Substitutions in a minibinder against a bacterial DUF559 domain-containing protein

Target sequence: MRSTRNHQRERSLRRDQTEAECVLWQHLRDRRLLGRKFRRQHRIGPYFADFACLEAALVIELDGSQHLTQQRHDGARTRFLETQGYRVLRFWNDDVLRETNVVLTAITAALAPHPPLY

Starting binder sequence: MSNSKFKIKVKPFKNIIIIPVEKKDLTKEDALKAAEEVLKEFEGATASPIVRAEINGHDIYVLELEYNGEEYRVIIIDSSSAKKIKFLFPQ

The two are predicted to dock like this:
């Protein structure tokens, strides 16, 4: 019962951002980008990452239309994820939709093999 | 030449070019100017449109550049932020 109700609320909240997430997921799924495994809606502490690549310690966040709320929220969220060893790469939804290839280029740059994570 | 505030850094790892710009609150317009300067140095290169992104709280501007059959990932960022996120992009 609660799971069903939560999914309905989640679906309603996600409608406004679903296009950008769907577009990006089409390129990230199935190890399509540099053979790396991405997960959707991955929990890290109290936060859900839009996309996460654990092996590269990379979180990808898509910004919606809530500019003021996201500015405040992004700071605390980003700092927490940094303390957990993640790099947080954030894009505007419009850029994901209109400049998908360049967004993928940025993600690819962050995915390239790194010195030991820190 | 006297006003060039950015250096092209091509590391042997991943063809990443970091262009640090000496300007606080870097705008997309500033990044476009920096990208145009880079393109002048890479005759015959083609470049993607610029995307604004953020990594660990720092604004960056990203584009892909193709030159001599190789793809370069170009990252334009202010100089102080570049020092702070250096380890996030291989040298």
């Amino acid at each position: 019962m609660r799971s069903t109700r939560n999914h309905q609320r989640e679906r309603s909240l996600r409608r406004d951002q679903t296009e950008a997430e769907c577009v990006l997921w089409q390129h990230l799924r199935d190890r399509r980008l540099l053979g790396r495994k991405f997960r959707r809606q991955h929990r890290i502490g109290p936060y859900f990452a839009d996309f996460a690549c654990l092996e590269a310690a990379l979180v990808i966040e898509l910004d919606g239309s809530q500019h003021l709320t996201q500015q405040r929220h992004d700071g605390a969220r980003t700092r927490f994820l940094e303390t957990q060893g993640y790099r947080v790469l954030r894009f505007w939804n419009d850029d994901v939709l209109r400049e998908t290839n360049v967004v993928l280029t940025a993600i690819t740059a962050a995915l390239a093999p790194h010195p030991p994570l820190y | 030449m006297s006003n060039s505030k950015f250096k092209i850094k091509v590391k042997p790892f991943k063809n990443i070019i970091i262009i640090p710009v000496e300007k606080k609150d870097l705008t997309k317009e500033d990044a476009l100017k920096a990208a145009e300067e880079v393109l002048k140095e890479f005759e015959g290169a083609t470049a993607s449109p610029i995307v604004r992104a953020e990594i660990n709280g720092h604004d960056i501007y990203v584009l892909e550049l193709e030159y001599n059959g190789e793809e370069y990932r170009v990252i334009i960022i202010d100089s102080s932020s570049a020092k702070k996120i250096k380890f996030l992009f291989p040298q």

All structures and binding effects here are model predictions, and experiments might show otherwise.

1. Val51Asn/Glu54Arg altered a binder strand. Val51 lay against the target's Asp95, Glu99 and Val102, while Glu54 paired with the target's Arg90 through backbone hydrogen bonding and a salt bridge. The design was classified as strongly affinity-reducing in the prediction, and the binder could not be placed reliably. Charge repulsion from Arg90 or a polar group beside Val102 may have been responsible.

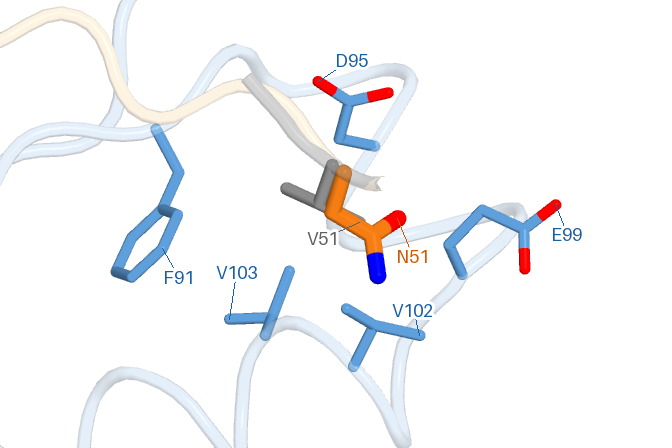
Val51Asn near target Asp95, Glu99 and Val102, with the old side chain gray, the new one orange and target residues blue. In every panel, a dashed line is a polar contact in that particular model; the text follows the consensus of the predictions, so the two can differ.

2. Ile16Val/Asn56Tyr/Leu63Ile came next. Binder loop residue Asn56 hydrogen-bonded to the target's Glu82 and Val88 backbone and leaned on Arg87; Ile16 and Leu63 grazed target Ala109 and Val102, respectively. With these substitutions, the target was predicted to be held far more weakly. No dependable pose emerged, perhaps because tyrosine was too bulky for the asparagine's site.

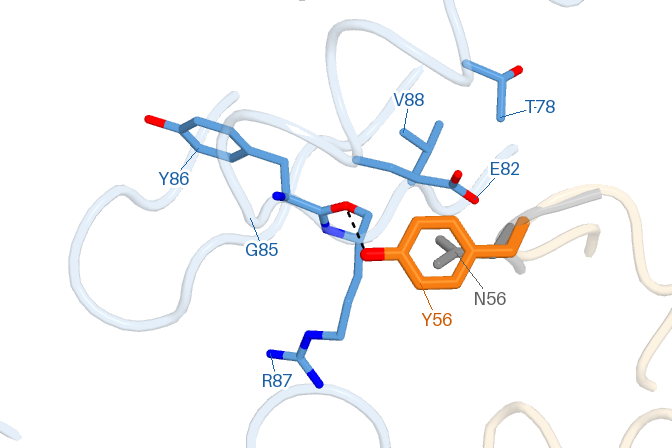
Asn56Tyr with target Glu82, Arg87 and Val88.

3. Glu54Met/Ile55Val/Arg73Tyr replaced the binder's salt-bridging glutamate, an isoleucine skimming target Val88 and Leu89, and an arginine resting against target Thr105 and Ala109. This variant was modelled to bind more loosely. Met54 kept the backbone pairing and lay along Arg90, Val55 remained marginal, and Tyr73 met Thr105 and Thr108. The missing salt bridge was a plausible cause; binder Glu64 also lost its hydrogen bond and packing with Thr105.

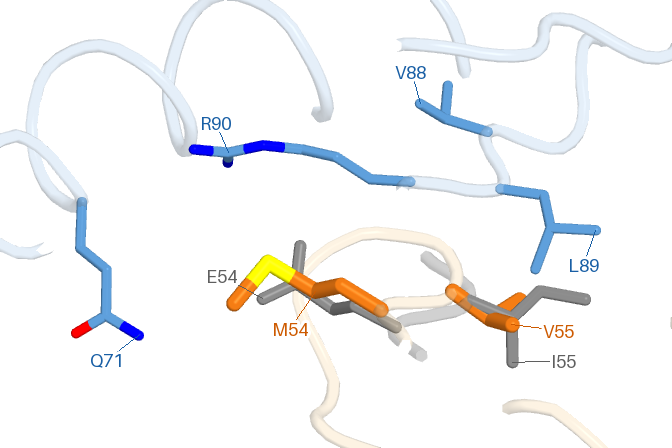
Glu54Met/Ile55Val with target Val88, Leu89 and Arg90.

4. Ala53Ile/Gly57Thr enlarged the binder's Ala53, which sat against target Phe91, and Gly57, which brushed target Thr78. Predicted affinity moved sharply downward, leaving no trustworthy pose. Isoleucine may have crowded the strand pairing, or threonine may have strained a loop that needed glycine.

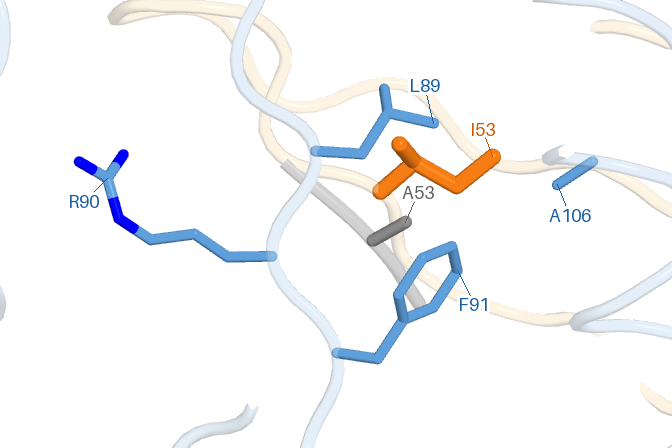
Ala53Ile with target Leu89, Arg90 and Phe91.

5. Ser48Ala/Leu88Phe changed a binder loop serine at the fringe of target Val102 and a helical leucine against target Arg87. The computed outcome was a large loss of binding, with no settled placement. The aromatic ring may not have fitted, though the loss of the serine hydroxyl could also have mattered.

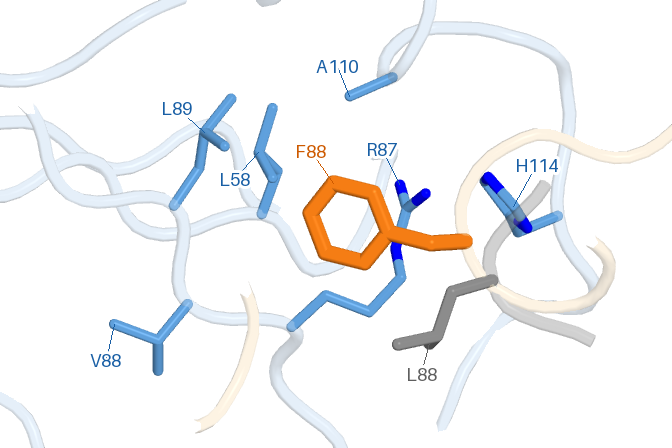
Leu88Phe with target Arg87, Val88 and Leu89.

6. Phe87Trp/Pro90His lay in the binder's last helix, where Phe87 had no persistent target contact and Pro90 grazed target Pro113 and His114. The prediction classed the pair as affinity-reducing. Trp87 still made no lasting contact, and His90 settled against Pro113. The binder moved and its Arg73 left Ala109, so the larger side chains may have disturbed its seating.

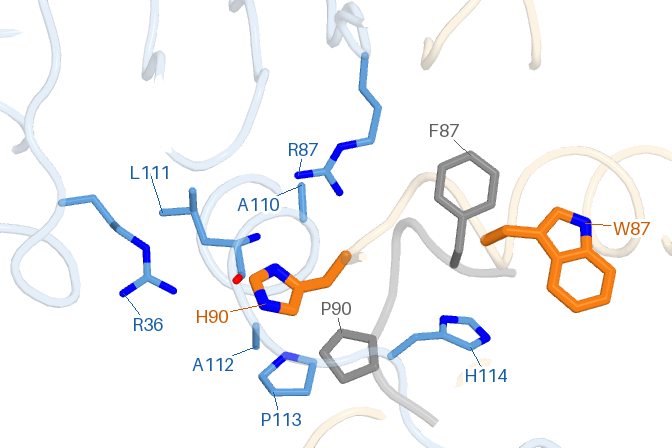
Pro90His/Phe87Trp with target Arg87, Pro113 and His114, the old binder superposed on the new pose.

7. Glu54Leu/Ile60Glu removed the binder's charged partner for target Arg90 and put an acid in place of an isoleucine bordering target Leu89. The target was expected to be held much more weakly, and the complex had no reliable arrangement. Every replacement of Glu54 had fared poorly, consistent with a valuable salt bridge, although none was tested alone.

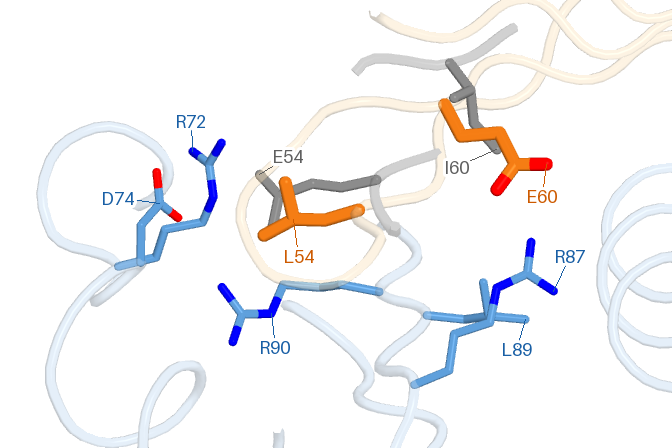
Glu54Leu/Ile60Glu with target Arg87, Leu89 and Arg90.

8. Phe13Arg/Ile55Leu changed the binder's loop phenylalanine, which rested against target Pro113, and its strand isoleucine, which only skimmed Val88 and Leu89. The variant was predicted to bind more tightly and became the reference. Arg13 made no regular contact and binder Glu64 lost its hold on Thr105, but Leu55 now sat firmly against Leu89. That closer hydrophobic fit was a likely contributor.

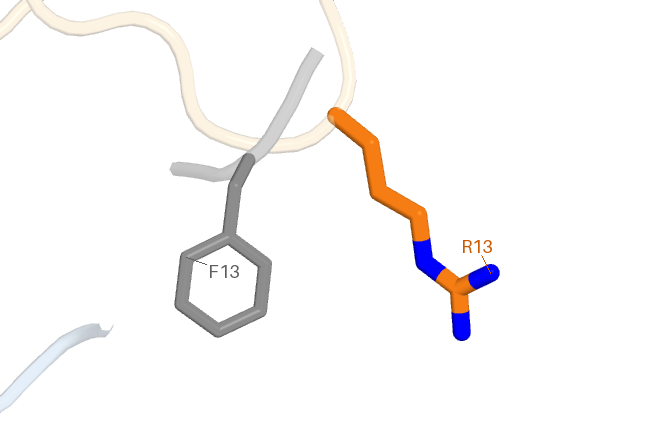
Phe13Arg, with the old binder superposed on the new pose and no target residue near enough to draw.

9. Arg52Gln/Asn56Lys replaced a binder arginine lightly touching target Trp92 and Asp95, and the asparagine bonded to Glu82 and Val88. Modelled affinity moved downward. Gln52 stayed peripheral, while Lys56 kept the backbone pairing with Val88 and contact with Arg87 but lost the asparagine's other bonds. The binder shifted toward Thr105 and Asn101, and its Leu88 left Arg87. A positive charge beside that arginine may have been unfavorable.

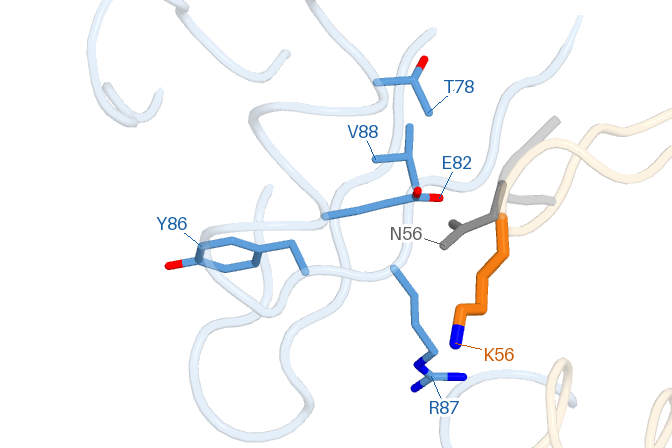
Asn56Lys with target Glu82, Arg87 and Val88.

10. Asn56Met/Val62Leu/Glu64Ala changed the same binder asparagine, a valine seated against target Val102 and Ala106, and a glutamate just reaching Thr105. The predicted outcome was a severe loss of binding, without a credible pose. Methionine could not reproduce the amide's hydrogen bonds, and leucine may have crowded the target helix.

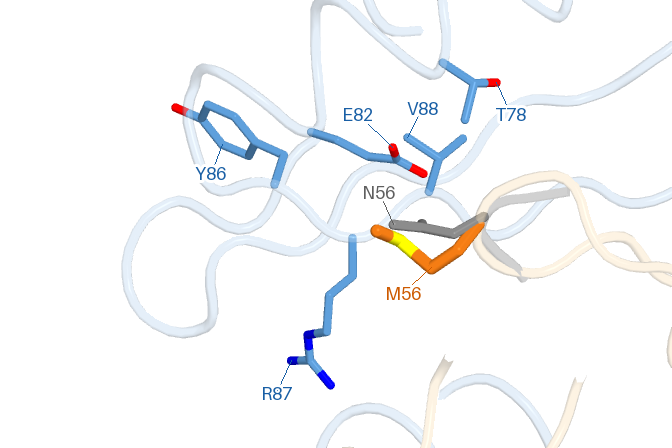
Asn56Met with target Glu82, Arg87 and Val88.

11. Lys14Tyr/Asn56Glu combined a binder loop position lacking stable target contact with another replacement of the hydrogen-bonding Asn56. The design was computed to be roughly affinity-neutral and was not kept. In an altered pose, Tyr14 reached target Ala112 and Pro113, while Glu56 retained the Val88 backbone pairing and Arg87 contact but lost Glu82. The tyrosine may have compensated, or an acid may have been tolerable beside Arg87.

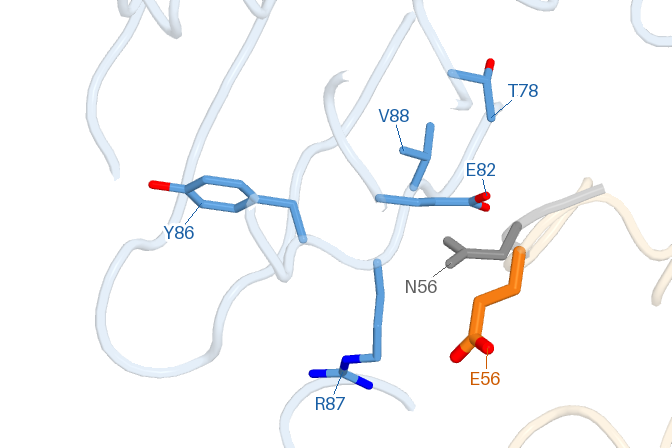
Asn56Glu with target Glu82, Arg87 and Val88.

12. Leu63Ile/Lys86Arg changed a binder leucine at the edge of target Val102 and Thr105 and a helical lysine with no sustained contact. The target was predicted to be held more weakly. Ile63 only brushed Val102, Arg86 found no partner, and as the binder moved, its Asn56 lost contact with Arg87. These small changes offered no clear explanation.

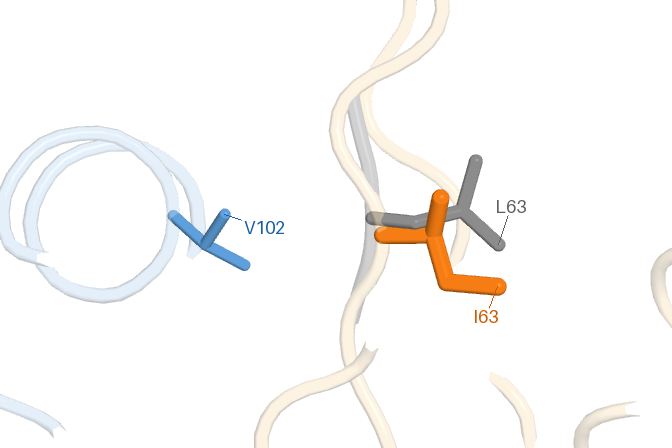
Leu63Ile with target Val102.

13. Asn15Pro/Ile16Leu altered a binder loop asparagine without a steady partner and the adjacent strand isoleucine, which lay against target His114. The variant was modelled to bind more tightly and became the reference. Pro15 stayed off the target, while Leu16 reached both Ala109 and His114. In the adjusted pose, binder Glu64 regained Thr105, and Arg73 traded packing against Thr108 for hydrogen bonding. Leucine's reach or a stiffer loop could have helped.

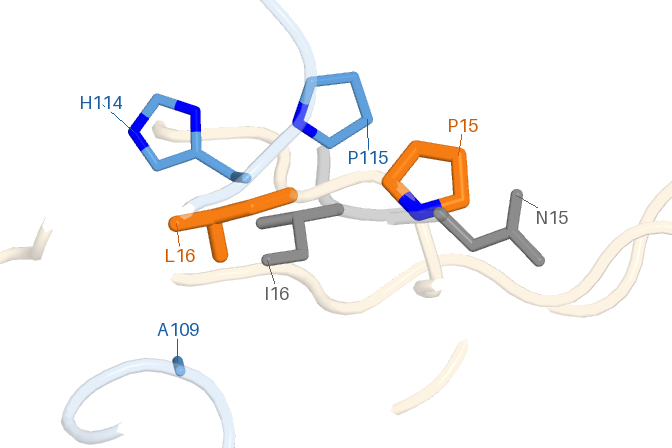
Ile16Leu/Asn15Pro with target Ala109, His114 and Pro115.

14. Glu64Arg/Arg73Ala/Pro90Leu replaced well-engaged binder residues. Glu64 hydrogen-bonded to target Thr105, Arg73 bonded to Thr108 and lay across Thr105 and Ala109, and Pro90 touched the stretch from Ala110 to Pro113. Predicted affinity moved upward, and this design became the reference. Arg64 and Ala73 both rested against Thr105, Leu90 had no consistent contact, and binder Glu71 now hydrogen-bonded to Thr105. Shortening residue 73 may have let the sheet reseat, though the contacts alone did not explain the gain.

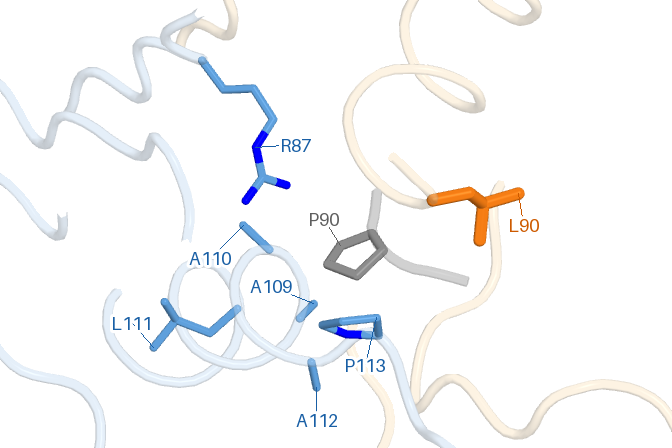
Pro90Leu with target Ala110, Leu111, Ala112 and Pro113.

15. Lys14Gly/Ala35Gly/Ile75Val trimmed the binder's Lys14, which grazed target Ala112 and Pro113, and its Ala35 and Ile75, neither in regular contact. The computed outcome was no real change in binding, so the reference stood. The pose moved, but none of the new residues engaged the target, suggesting little was at stake there.

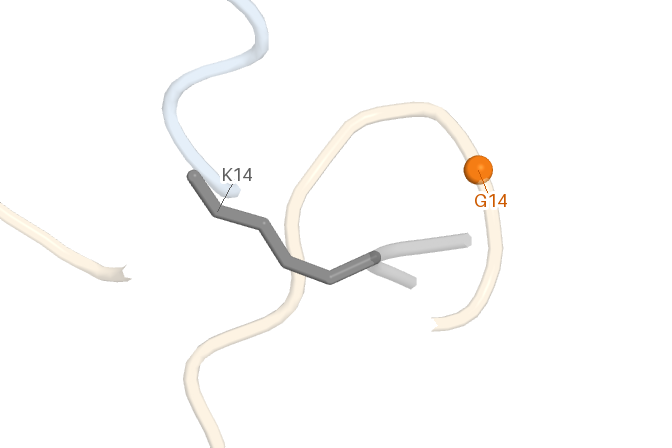
Lys14Gly, with the old binder superposed on the new pose and no target residue in range.

16. Lys14Gly/Leu63Ala shortened the same binder lysine and the leucine bordering target Val102. The prediction was approximately affinity-neutral, and the reference was retained. Despite a change in pose, Ala63 still brushed Val102, while Gly14 made no lasting contact. Both old side chains apparently contributed little.

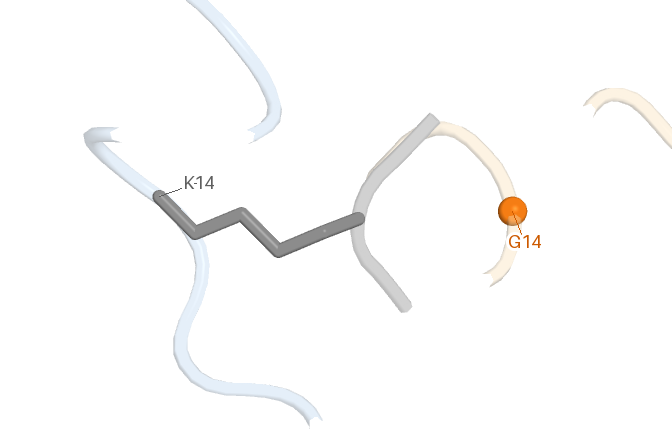
Lys14Gly overlaid from the old binder onto the new pose, with no target residue close enough to show.

The best was design 14, carrying Phe13Arg/Asn15Pro/Ile16Leu/Ile55Leu/Glu64Arg/Arg73Ala/Pro90Leu. It was predicted to bind far better than the starting binder, through a confidently modelled interface.

Final binder sequence: MSNSKFKIKVKPRKPLIIIPVEKKDLTKEDALKAAEEVLKEFEGATASPIVRAELNGHDIYVLRLEYNGEEYAVIIIDSSSAKKIKFLFLQ

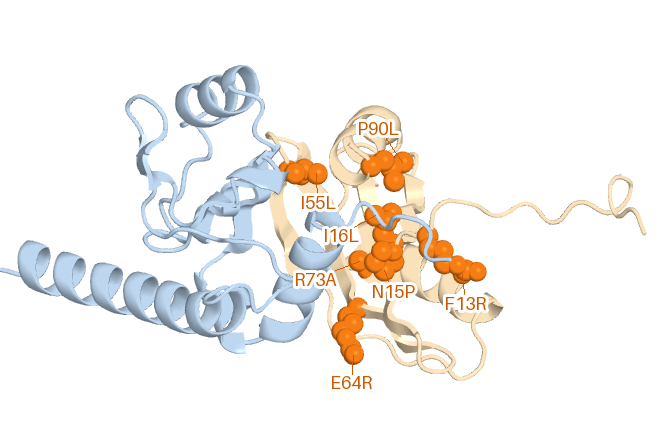
The final complex, with the target pale blue, the binder pale orange and side chains differing from the start as orange spheres.

The predictions favored a binder that paired its backbone with the target strand at Val88 and Arg90. This was supported by an acid at binder position 54 for Arg90, a small residue at 53 against Phe91, leucine at 55 against Leu89, and asparagine at 56 for Glu82 and the Val88 backbone. Binder Leu88 rested against Arg87, and Lys84 formed a salt bridge with Glu82.

Along the adjoining target helix, they favored compact hydrophobic side chains: binder Val51 and Val62 against Val102, Val62 also against Ala106, and Phe89 against Ala109 and Ala110. Target Thr105 accommodated binder Arg64 and Ala73, with Glu71 supplying a hydrogen bond. Contacts around target Pro113 appeared dispensable.

Since substitutions always came in groups, single assignments remained inferences. With that caveat, the predictions argued against removing the charge at binder position 54, placing aromatic, hydrophobic or basic residues at 56, and adding bulk at 53, 62 or 88.